The target is the HigA family addiction module antitoxin from Lactiplantibacillus pentosus.

Target sequence: MGKEIEYKDIIAFHPGGYIEELIAYLNITQAEFAQHVRLPTETISQIISGEASITLPMATKLADYTGISSQTWLNLQAKYDEKISEIENTSD

Starting nanobody, numbered sequentially along the chain: QLQLVESGGGLVQAGGSMRLSCAASGTDAIFATGWHRQAPGKQRELVAKIAVGETEYDDSVKGRFTISRDNTKNTVYLQMNSLKVEDTAVYYCAAKALFLRGDDYWGQGTQVTVSS

The two are predicted to dock like this:
């Protein structure tokens, strides 16, 4: 539901799962991460849960803090979106 | 495809210095890199790690070793000063990247030999 969706061997992994993994590795809270990135805590929470997509403005702020380029963040989101579309087409 | 290539190892006299490099290719999504070492007959141990600007060192190397990252080259360095015979080991770099989903990627290792 949140970070990973699987159907008939197709796996869609929302980039929010990577953010959650990074936060855990850094041993900080979501609120602390949000403060560093300069996004609202609710926005970070929604991305982590898979309820919100990473947009270009969000990707830019993630890049500023993490050093991982905005294009990389956007590519991860696009890969998730592609897999979700593939699952939807297969389930029909 | 993420690849890690260690370099800079070799033979050095005790008290000397050496700089190891861990060059990454295939992604810029690495958020953590660590140097580990394994001496003959011993278990592999973490020596130093760097993640989003935070560093951590094993007590045996504090003050002698420095880990750093050059994001423009996607490369992590281990500067080793005041080397001791006990530092003799194969040194491996390991990295965590966003898209790997939990597992570290490992390099093939580089030998460091410290002679008395």

All structures and binding outcomes described here are computed predictions, not measurements.

Step 1. What happens when the starting nanobody, our first template, takes the substitutions F31L, A32F, V52T and G102N?

Prediction: The variant is less likely to bind, by the model. In the template, F31 rests against target L22 and Y25, A32 against Y25, and V52 against L26 and Y65, while the backbone of G102 hydrogen bonds to target E21. The variant cannot be placed reliably, so its contacts are unknown. Crowding near Y25, or a polar threonine on a greasy surface, could be responsible. The template stays.

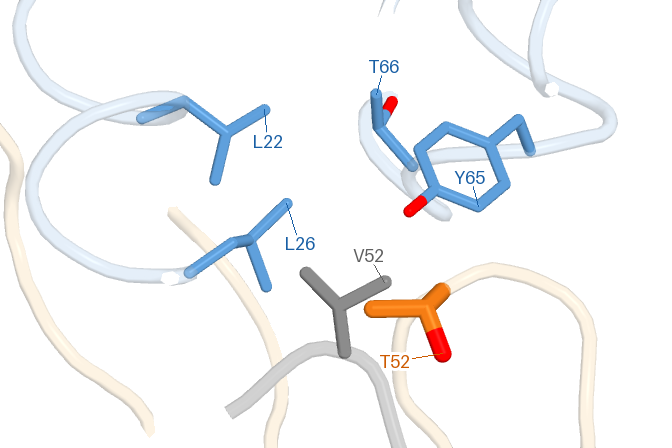
V52T beside target L22, L26, Y65 and T66, with the old side chain in gray, the new one in orange and target residues in blue. These views use one predicted model apiece and draw its polar contacts as dashes; the description keeps to bonds found in a majority of the models.

Step 2. How does the template respond to D28S, A29F, K49D and A51F?

Prediction: This set is predicted to be strongly deleterious. Binder D28 starts with hydrogen bonds to target S69 and T72, and A29 grazes target I68 and T72. Binder A51 and, more loosely, K49 meet target Y25. No dependable complex emerges afterward. Phenylalanines may not fit where alanines sit, and serine may be too short to replace the aspartate.

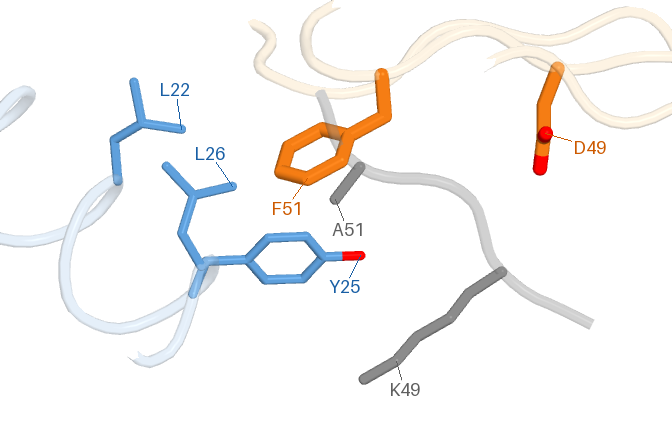
A51F and K49D near target L22, Y25 and L26.

Step 3. What about G53L in CDR2 together with K96R in CDR3?

Prediction: The pair is predicted to be beneficial and becomes the template. G53 has no steady partner, whereas L53 lies against target Y65. R96 keeps the lysine's contact with target Y25, though binder R101 leaves target Y18. Covering an aromatic ring with leucine plausibly explains the gain, but the arginine could contribute too.

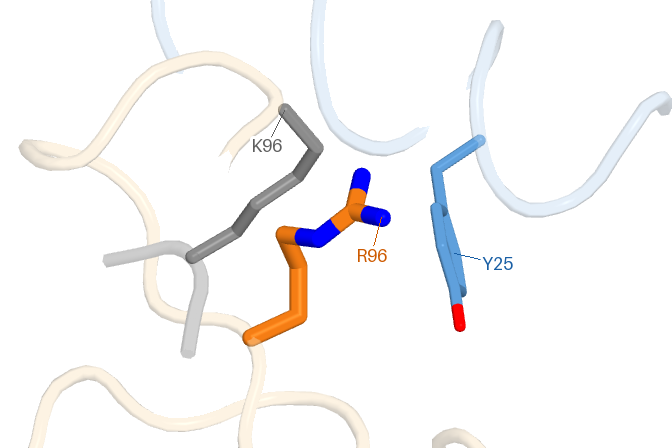
K96R next to target Y25.

Step 4. Do A97D, F99L and G102L, all in CDR3, change the picture?

Prediction: Together they are predicted to be neutral, and the template is unchanged. L99 retains the phenylalanine's contact with target Y18 and adds L76. Position 97 has no lasting contact either way, and L102 finds none where glycine brushed target E21. Little changes at the interface, which fits the result.

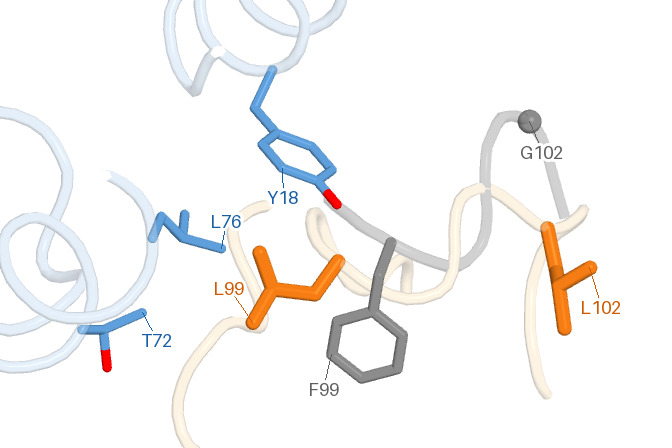
F99L and G102L, shown with target Y18, T72 and L76.

Step 5. What comes of combining V52A, L98M and G102L?

Prediction: By the model, binding becomes less likely. Trimming binder V52 to alanine keeps target Y65 but gives up L26 and T66. M98 holds the leucine's target partners, Y18, I68 and W73, and adds L76, while L102 meets target E21. Binder K49 also gains target Y25, and A51 and E54 gain L26. With so much gained, the contacts do not readily explain the decline.

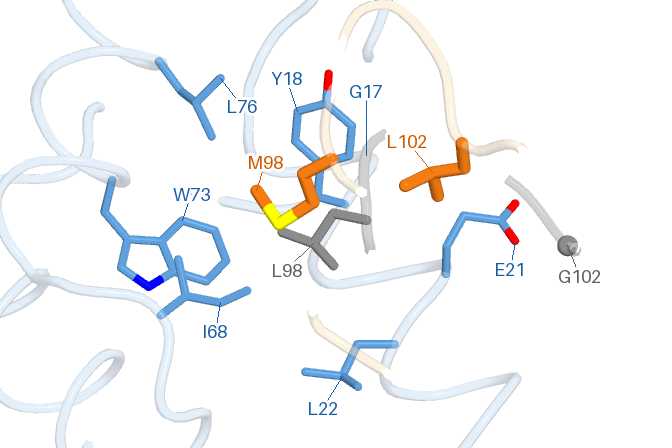
L98M and G102L among target G17, Y18, E21, L22, I68, W73 and L76.

Step 6. How does CDR3 fare with R96K, L98G, F99Y and G102A?

Prediction: The model finds this variant much less likely to bind and gives it no trustworthy position on the target. In the template, L98 sits among target Y18, I68 and W73, with F99 also on Y18. Glycine removes that leucine side chain and makes the loop more flexible. It is the natural suspect, although the milder substitutions cannot be cleared.

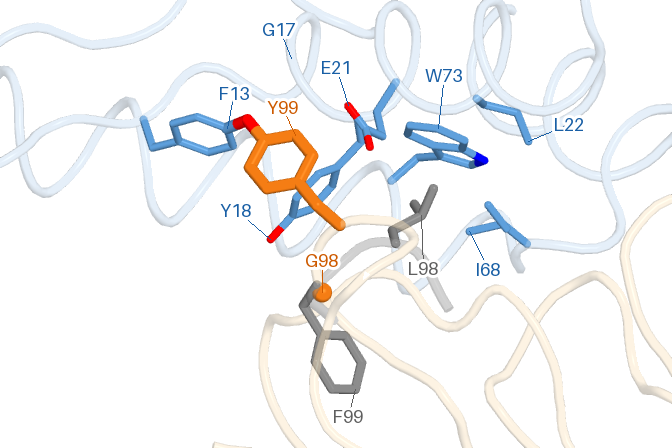
F99Y and L98G with target F13, G17, Y18, E21, L22, I68 and W73.

Step 7. And if V52A and L98M come with A97D?

Prediction: This combination is predicted to be beneficial, and all three substitutions enter the template. A52 loses target T66 but keeps L26 and Y65, and M98 again extends to target L76. Binder F31 spreads onto target L26 and T66, and L53 forms a backbone-to-backbone hydrogen bond with target Y65, although R96 leaves target Y25.

The only difference from step 5 is having A97D instead of G102L. D97 has no steady target contact, so any help from it is probably indirect, perhaps through the shape of the loop.

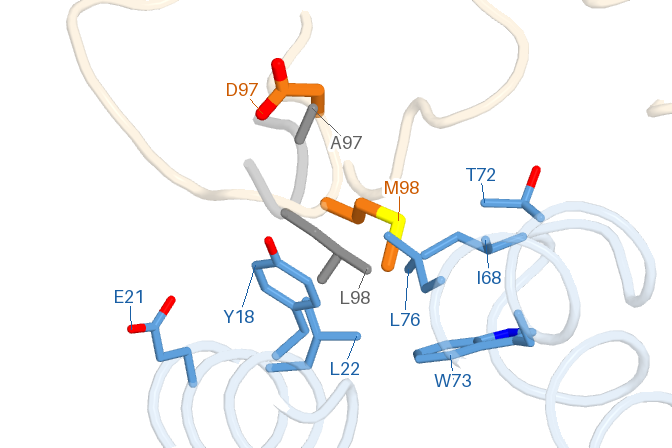
L98M and A97D with target Y18, E21, L22, I68, T72, W73 and L76.

Step 8. Where do A51V, A52V, L53G and F99L lead?

Prediction: They lead to a design that is less likely to bind, by the model. V51 and R96 engage target Y25, V52 keeps the alanine's partners, and L99 adds target L76. However, G53 only skims target Y65 and loses the backbone hydrogen bond. Binder F31 also leaves target L26 and T66, and A32 leaves Y25. These losses in CDR1 and CDR2 appear to outweigh the additions.

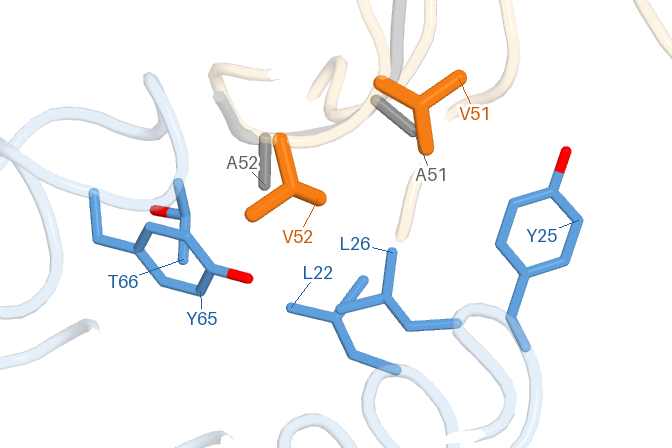
A52V and A51V facing target L22, Y25, L26, Y65 and T66.

Step 9. What is the effect of E56D, F99L, G102L and D104E?

Prediction: The set is predicted to be beneficial and is carried forward as the template. L99 touches target Y18 and L76, and L102 now lies across target E21, L22 and Y25, where glycine had no steady contact. D56 and E104 stay off the interface. Elsewhere, binder R96 regains target Y25, M98 trades target L76 for L22, R101 settles against target E21 as L100 leaves it, and A52 loses target L26.

F99L and G102L are also part of the neutral step 4, where L102 finds no partner. The value of this leucine seems to depend on how the surrounding sequence positions it.

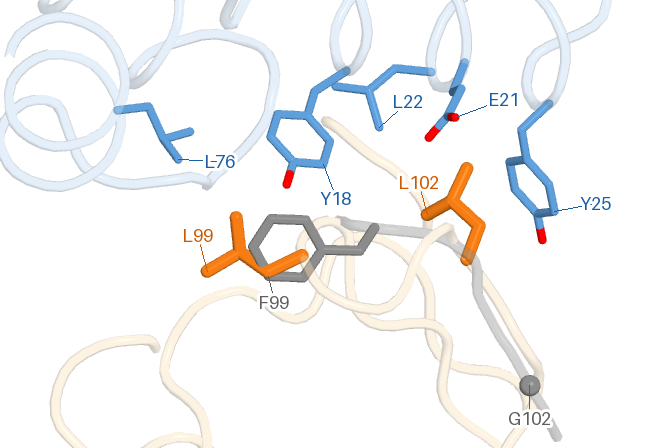
F99L and G102L alongside target Y18, E21, L22, Y25 and L76.

Step 10. How do I30N, R96Y and R101N play out?

Prediction: Their predicted effect is strongly deleterious, with no reliable binding geometry. In the template, I30 only grazes target I68, but R96 leans on target Y25 and R101 forms a salt bridge with target E21. Asparagine is short and uncharged, so it cannot reproduce that bridge. Losing both arginines may be costly against this acidic target.

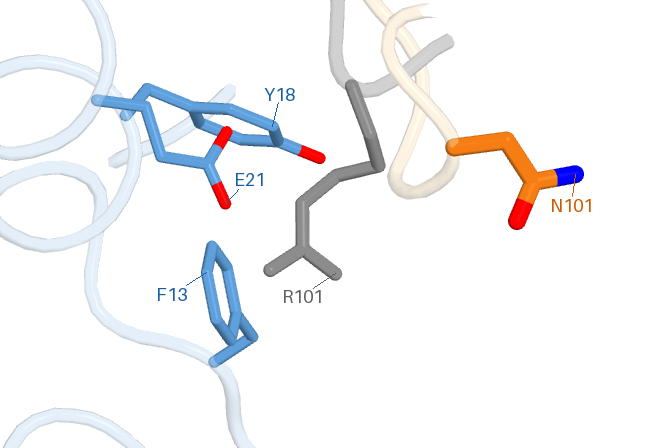
R101N, laid onto the template's pose, near target F13, Y18 and E21.

Step 11. What if the substitutions are A32E, L99I and R101E?

Prediction: Binding is far less likely, by the model. E101 loses the salt bridge and hardly meets target E21, as expected of like charges. I99, branched closer to the backbone than leucine, only skims target Y18 and L76. New hydrogen bonds form, from binder E32 and R96 to target Y25 and from D28 to target T72, but apparently do not compensate.

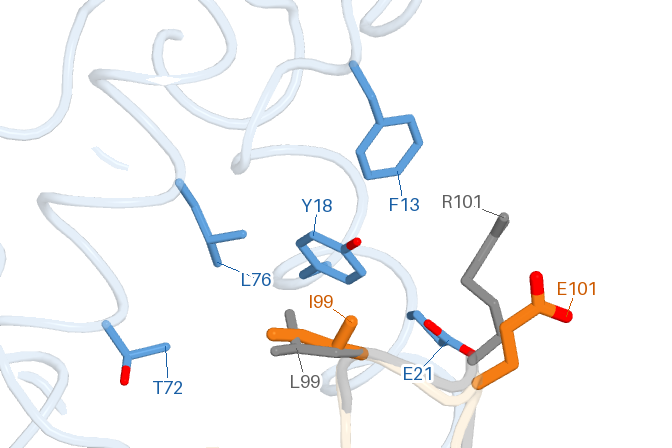
L99I and R101E with target F13, Y18, E21, T72 and L76.

Step 12. What do M98L, R101Y and L102Y do to CDR3?

Prediction: They are predicted to be highly deleterious. L98 drops target L22, Y101 has no steady partner, and Y102 keeps only a glancing contact with target E21. Binder F31 also loses target L26 and T66, though A52 picks up L26. The large, rigid rings seem unable to stand in for either the arginine's charge or the leucine's fit.

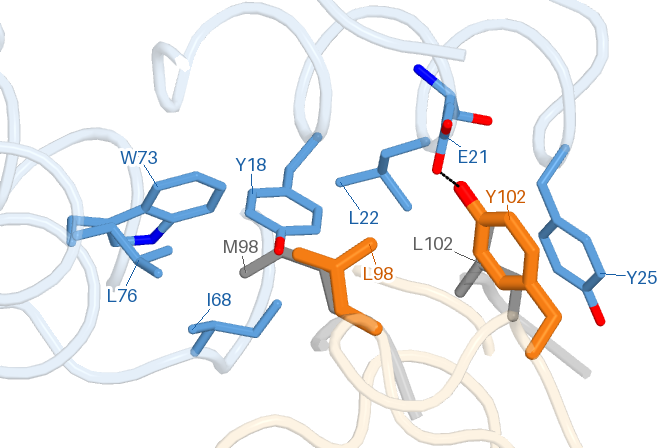
M98L and L102Y among target Y18, E21, L22, Y25, I68, W73 and L76.

Step 13. How does the pair D28E and M98T compare with the template?

Prediction: It is much less likely to bind, by the model, and its placement is uncertain. By now D28 only brushes target T72, whereas M98 nestles among target Y18, L22, I68 and W73. A short, polar threonine would probably leave that hydrophobic patch underfilled, though D28E may share the blame.

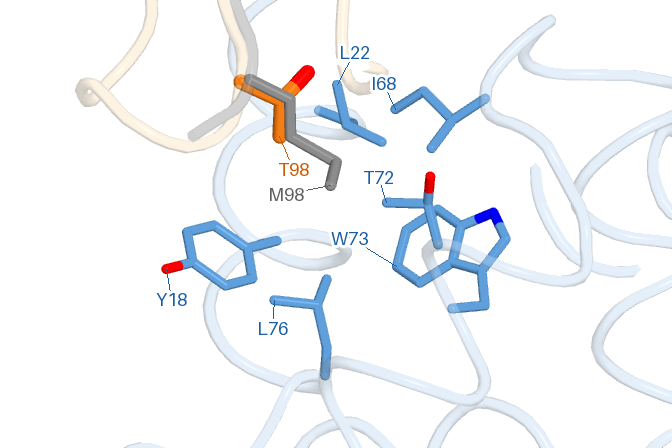
M98T with target Y18, L22, I68, T72, W73 and L76.

Step 14. What follows from A52V plus R96E?

Prediction: A strongly deleterious effect is predicted, and no convincing complex forms. The template's A52 contacts target Y65, and R96 contacts target Y25. Reversing the charge at 96 puts an acid beside binder D97 and near an acidic target, which may cause repulsion. The extra bulk at 52 could matter as well.

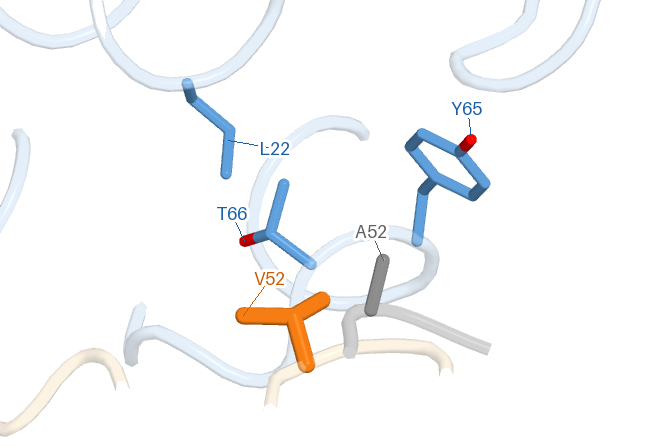
A52V beside target L22, Y65 and T66.

Step 15. What happens when L53G and L102G restore the original glycines?

Prediction: The model makes this variant far less likely to bind. G53 preserves the backbone hydrogen bond to target Y65 but has no side chain to lay against it, and G102 lets go of target E21, L22 and Y25. Binder F31 loses target L26 and T66, and M98 loses L22. New contacts from binder D28, A52 and N71 to target T72, L26 and G67, respectively, do not rescue it. This suggests that one or both leucine side chains matter.

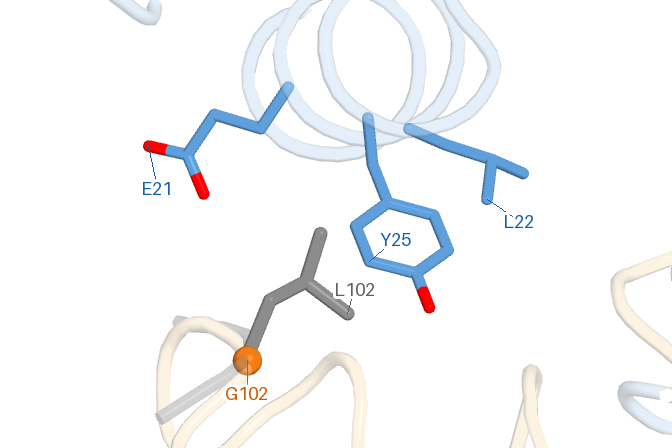
L102G near target E21, L22 and Y25.

Step 16. How are A29L and M98Y received?

Prediction: These substitutions are predicted to be severely deleterious, leaving no dependable pose to inspect. Binder A29 sits at the fringe, lightly touching target I68, while M98 occupies the hydrophobic patch around target Y18 and W73. Tyrosine may be too broad and stiff for a space that suits flexible methionine, but its effect is not separated from that of A29L.

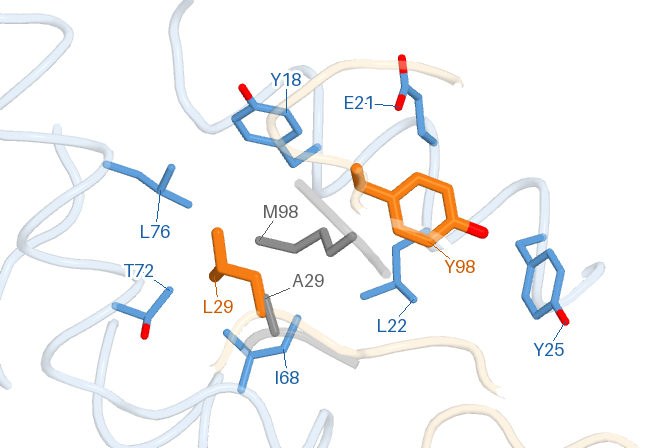
M98Y and A29L with target Y18, E21, L22, Y25, I68, T72 and L76.

Step 17. What about returning to the starting residues with A52V and M98L?

Prediction: The result is much less likely to bind, by the model. V52 adds target L26 and T66, exactly the residues that binder F31 loses. L98 no longer reaches target L22, and L102 slips from target E21, while D28 gains a hydrogen bond to target T72. Valine may compete with F31 for space, a reading consistent with steps 7 and 8, although no step changes position 52 alone.

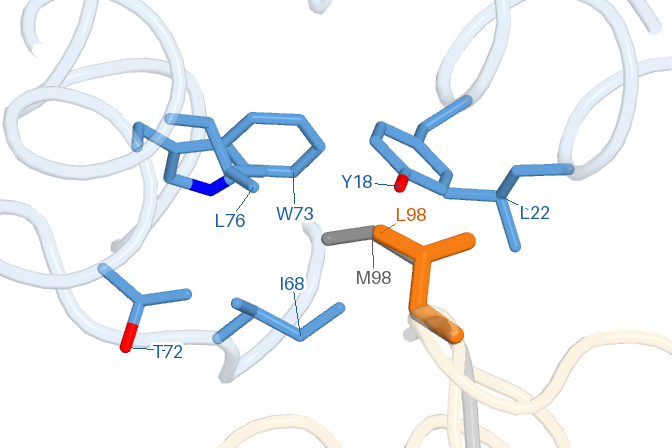
M98L among target Y18, L22, I68, T72, W73 and L76.

Step 18. What difference do F31L and L99I make?

Prediction: The pair is predicted to be deleterious. Binder F31 spans target L22, Y25, L26 and T66, but L31 reaches only Y25. I99 keeps target Y18 and L76. Binder R96, M98 and L102 lose target Y25, L22 and E21, respectively, while D28 gains target T72, and A52 and E54 gain L26. The contacts point toward the missing aromatic ring, without ruling out L99I.

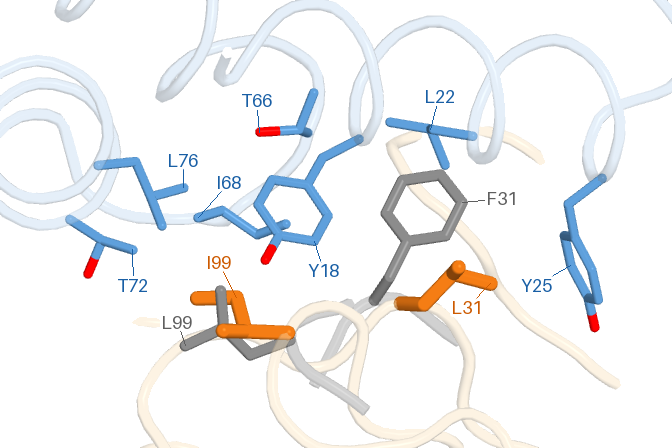
F31L and L99I with target Y18, L22, Y25, T66, I68, T72 and L76.

The best design overall is the template from step 9, which the model finds far more likely to bind than the starting nanobody, with a confidently predicted interface. It carries V52A, G53L, E56D, K96R, A97D, L98M, F99L, G102L and D104E.

Final sequence: QLQLVESGGGLVQAGGSMRLSCAASGTDAIFATGWHRQAPGKQRELVAKIAALETDYDDSVKGRFTISRDNTKNTVYLQMNSLKVEDTAVYYCAARDMLLRLDEYWGQGTQVTVSS

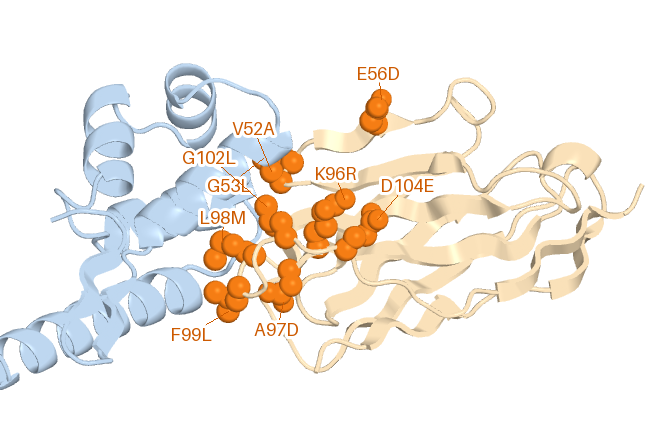
The whole final complex, with the target in pale blue, the binder in pale orange and side chains that differ from the start as orange spheres.

For this target, the predictions favor closely fitted hydrophobic side chains across a mostly helical surface, supported by a salt bridge. In CDR3, that means flexible methionine at 98 against target Y18, L22, I68 and W73, leucine at 99 against Y18 and L76, and leucine at 102 across E21, L22 and Y25. Binder arginines complete the loop, with R101 pairing with target E21 and R96 resting on target Y25.

In CDR1 and CDR2, the favored arrangement is an aromatic F31 spanning target L22, Y25, L26 and T66, with small alanines at binder positions 32 and 52. Leucine at 53 meets target Y65 through both packing and a backbone hydrogen bond. Binder D56, D97 and E104 make no steady contacts, and their contribution is unresolved.

Because substitutions come in groups, these preferences are inferences. Within that limit, the predictions argue against removing or reversing the positive charges at binder positions 96 and 101, placing glycine, threonine or tyrosine at 98, enlarging 32, 51 or 52, or shrinking F31, L53 and L102. They also disfavor extra hydrogen bonds that come at the expense of the hydrophobic fit or the salt bridge.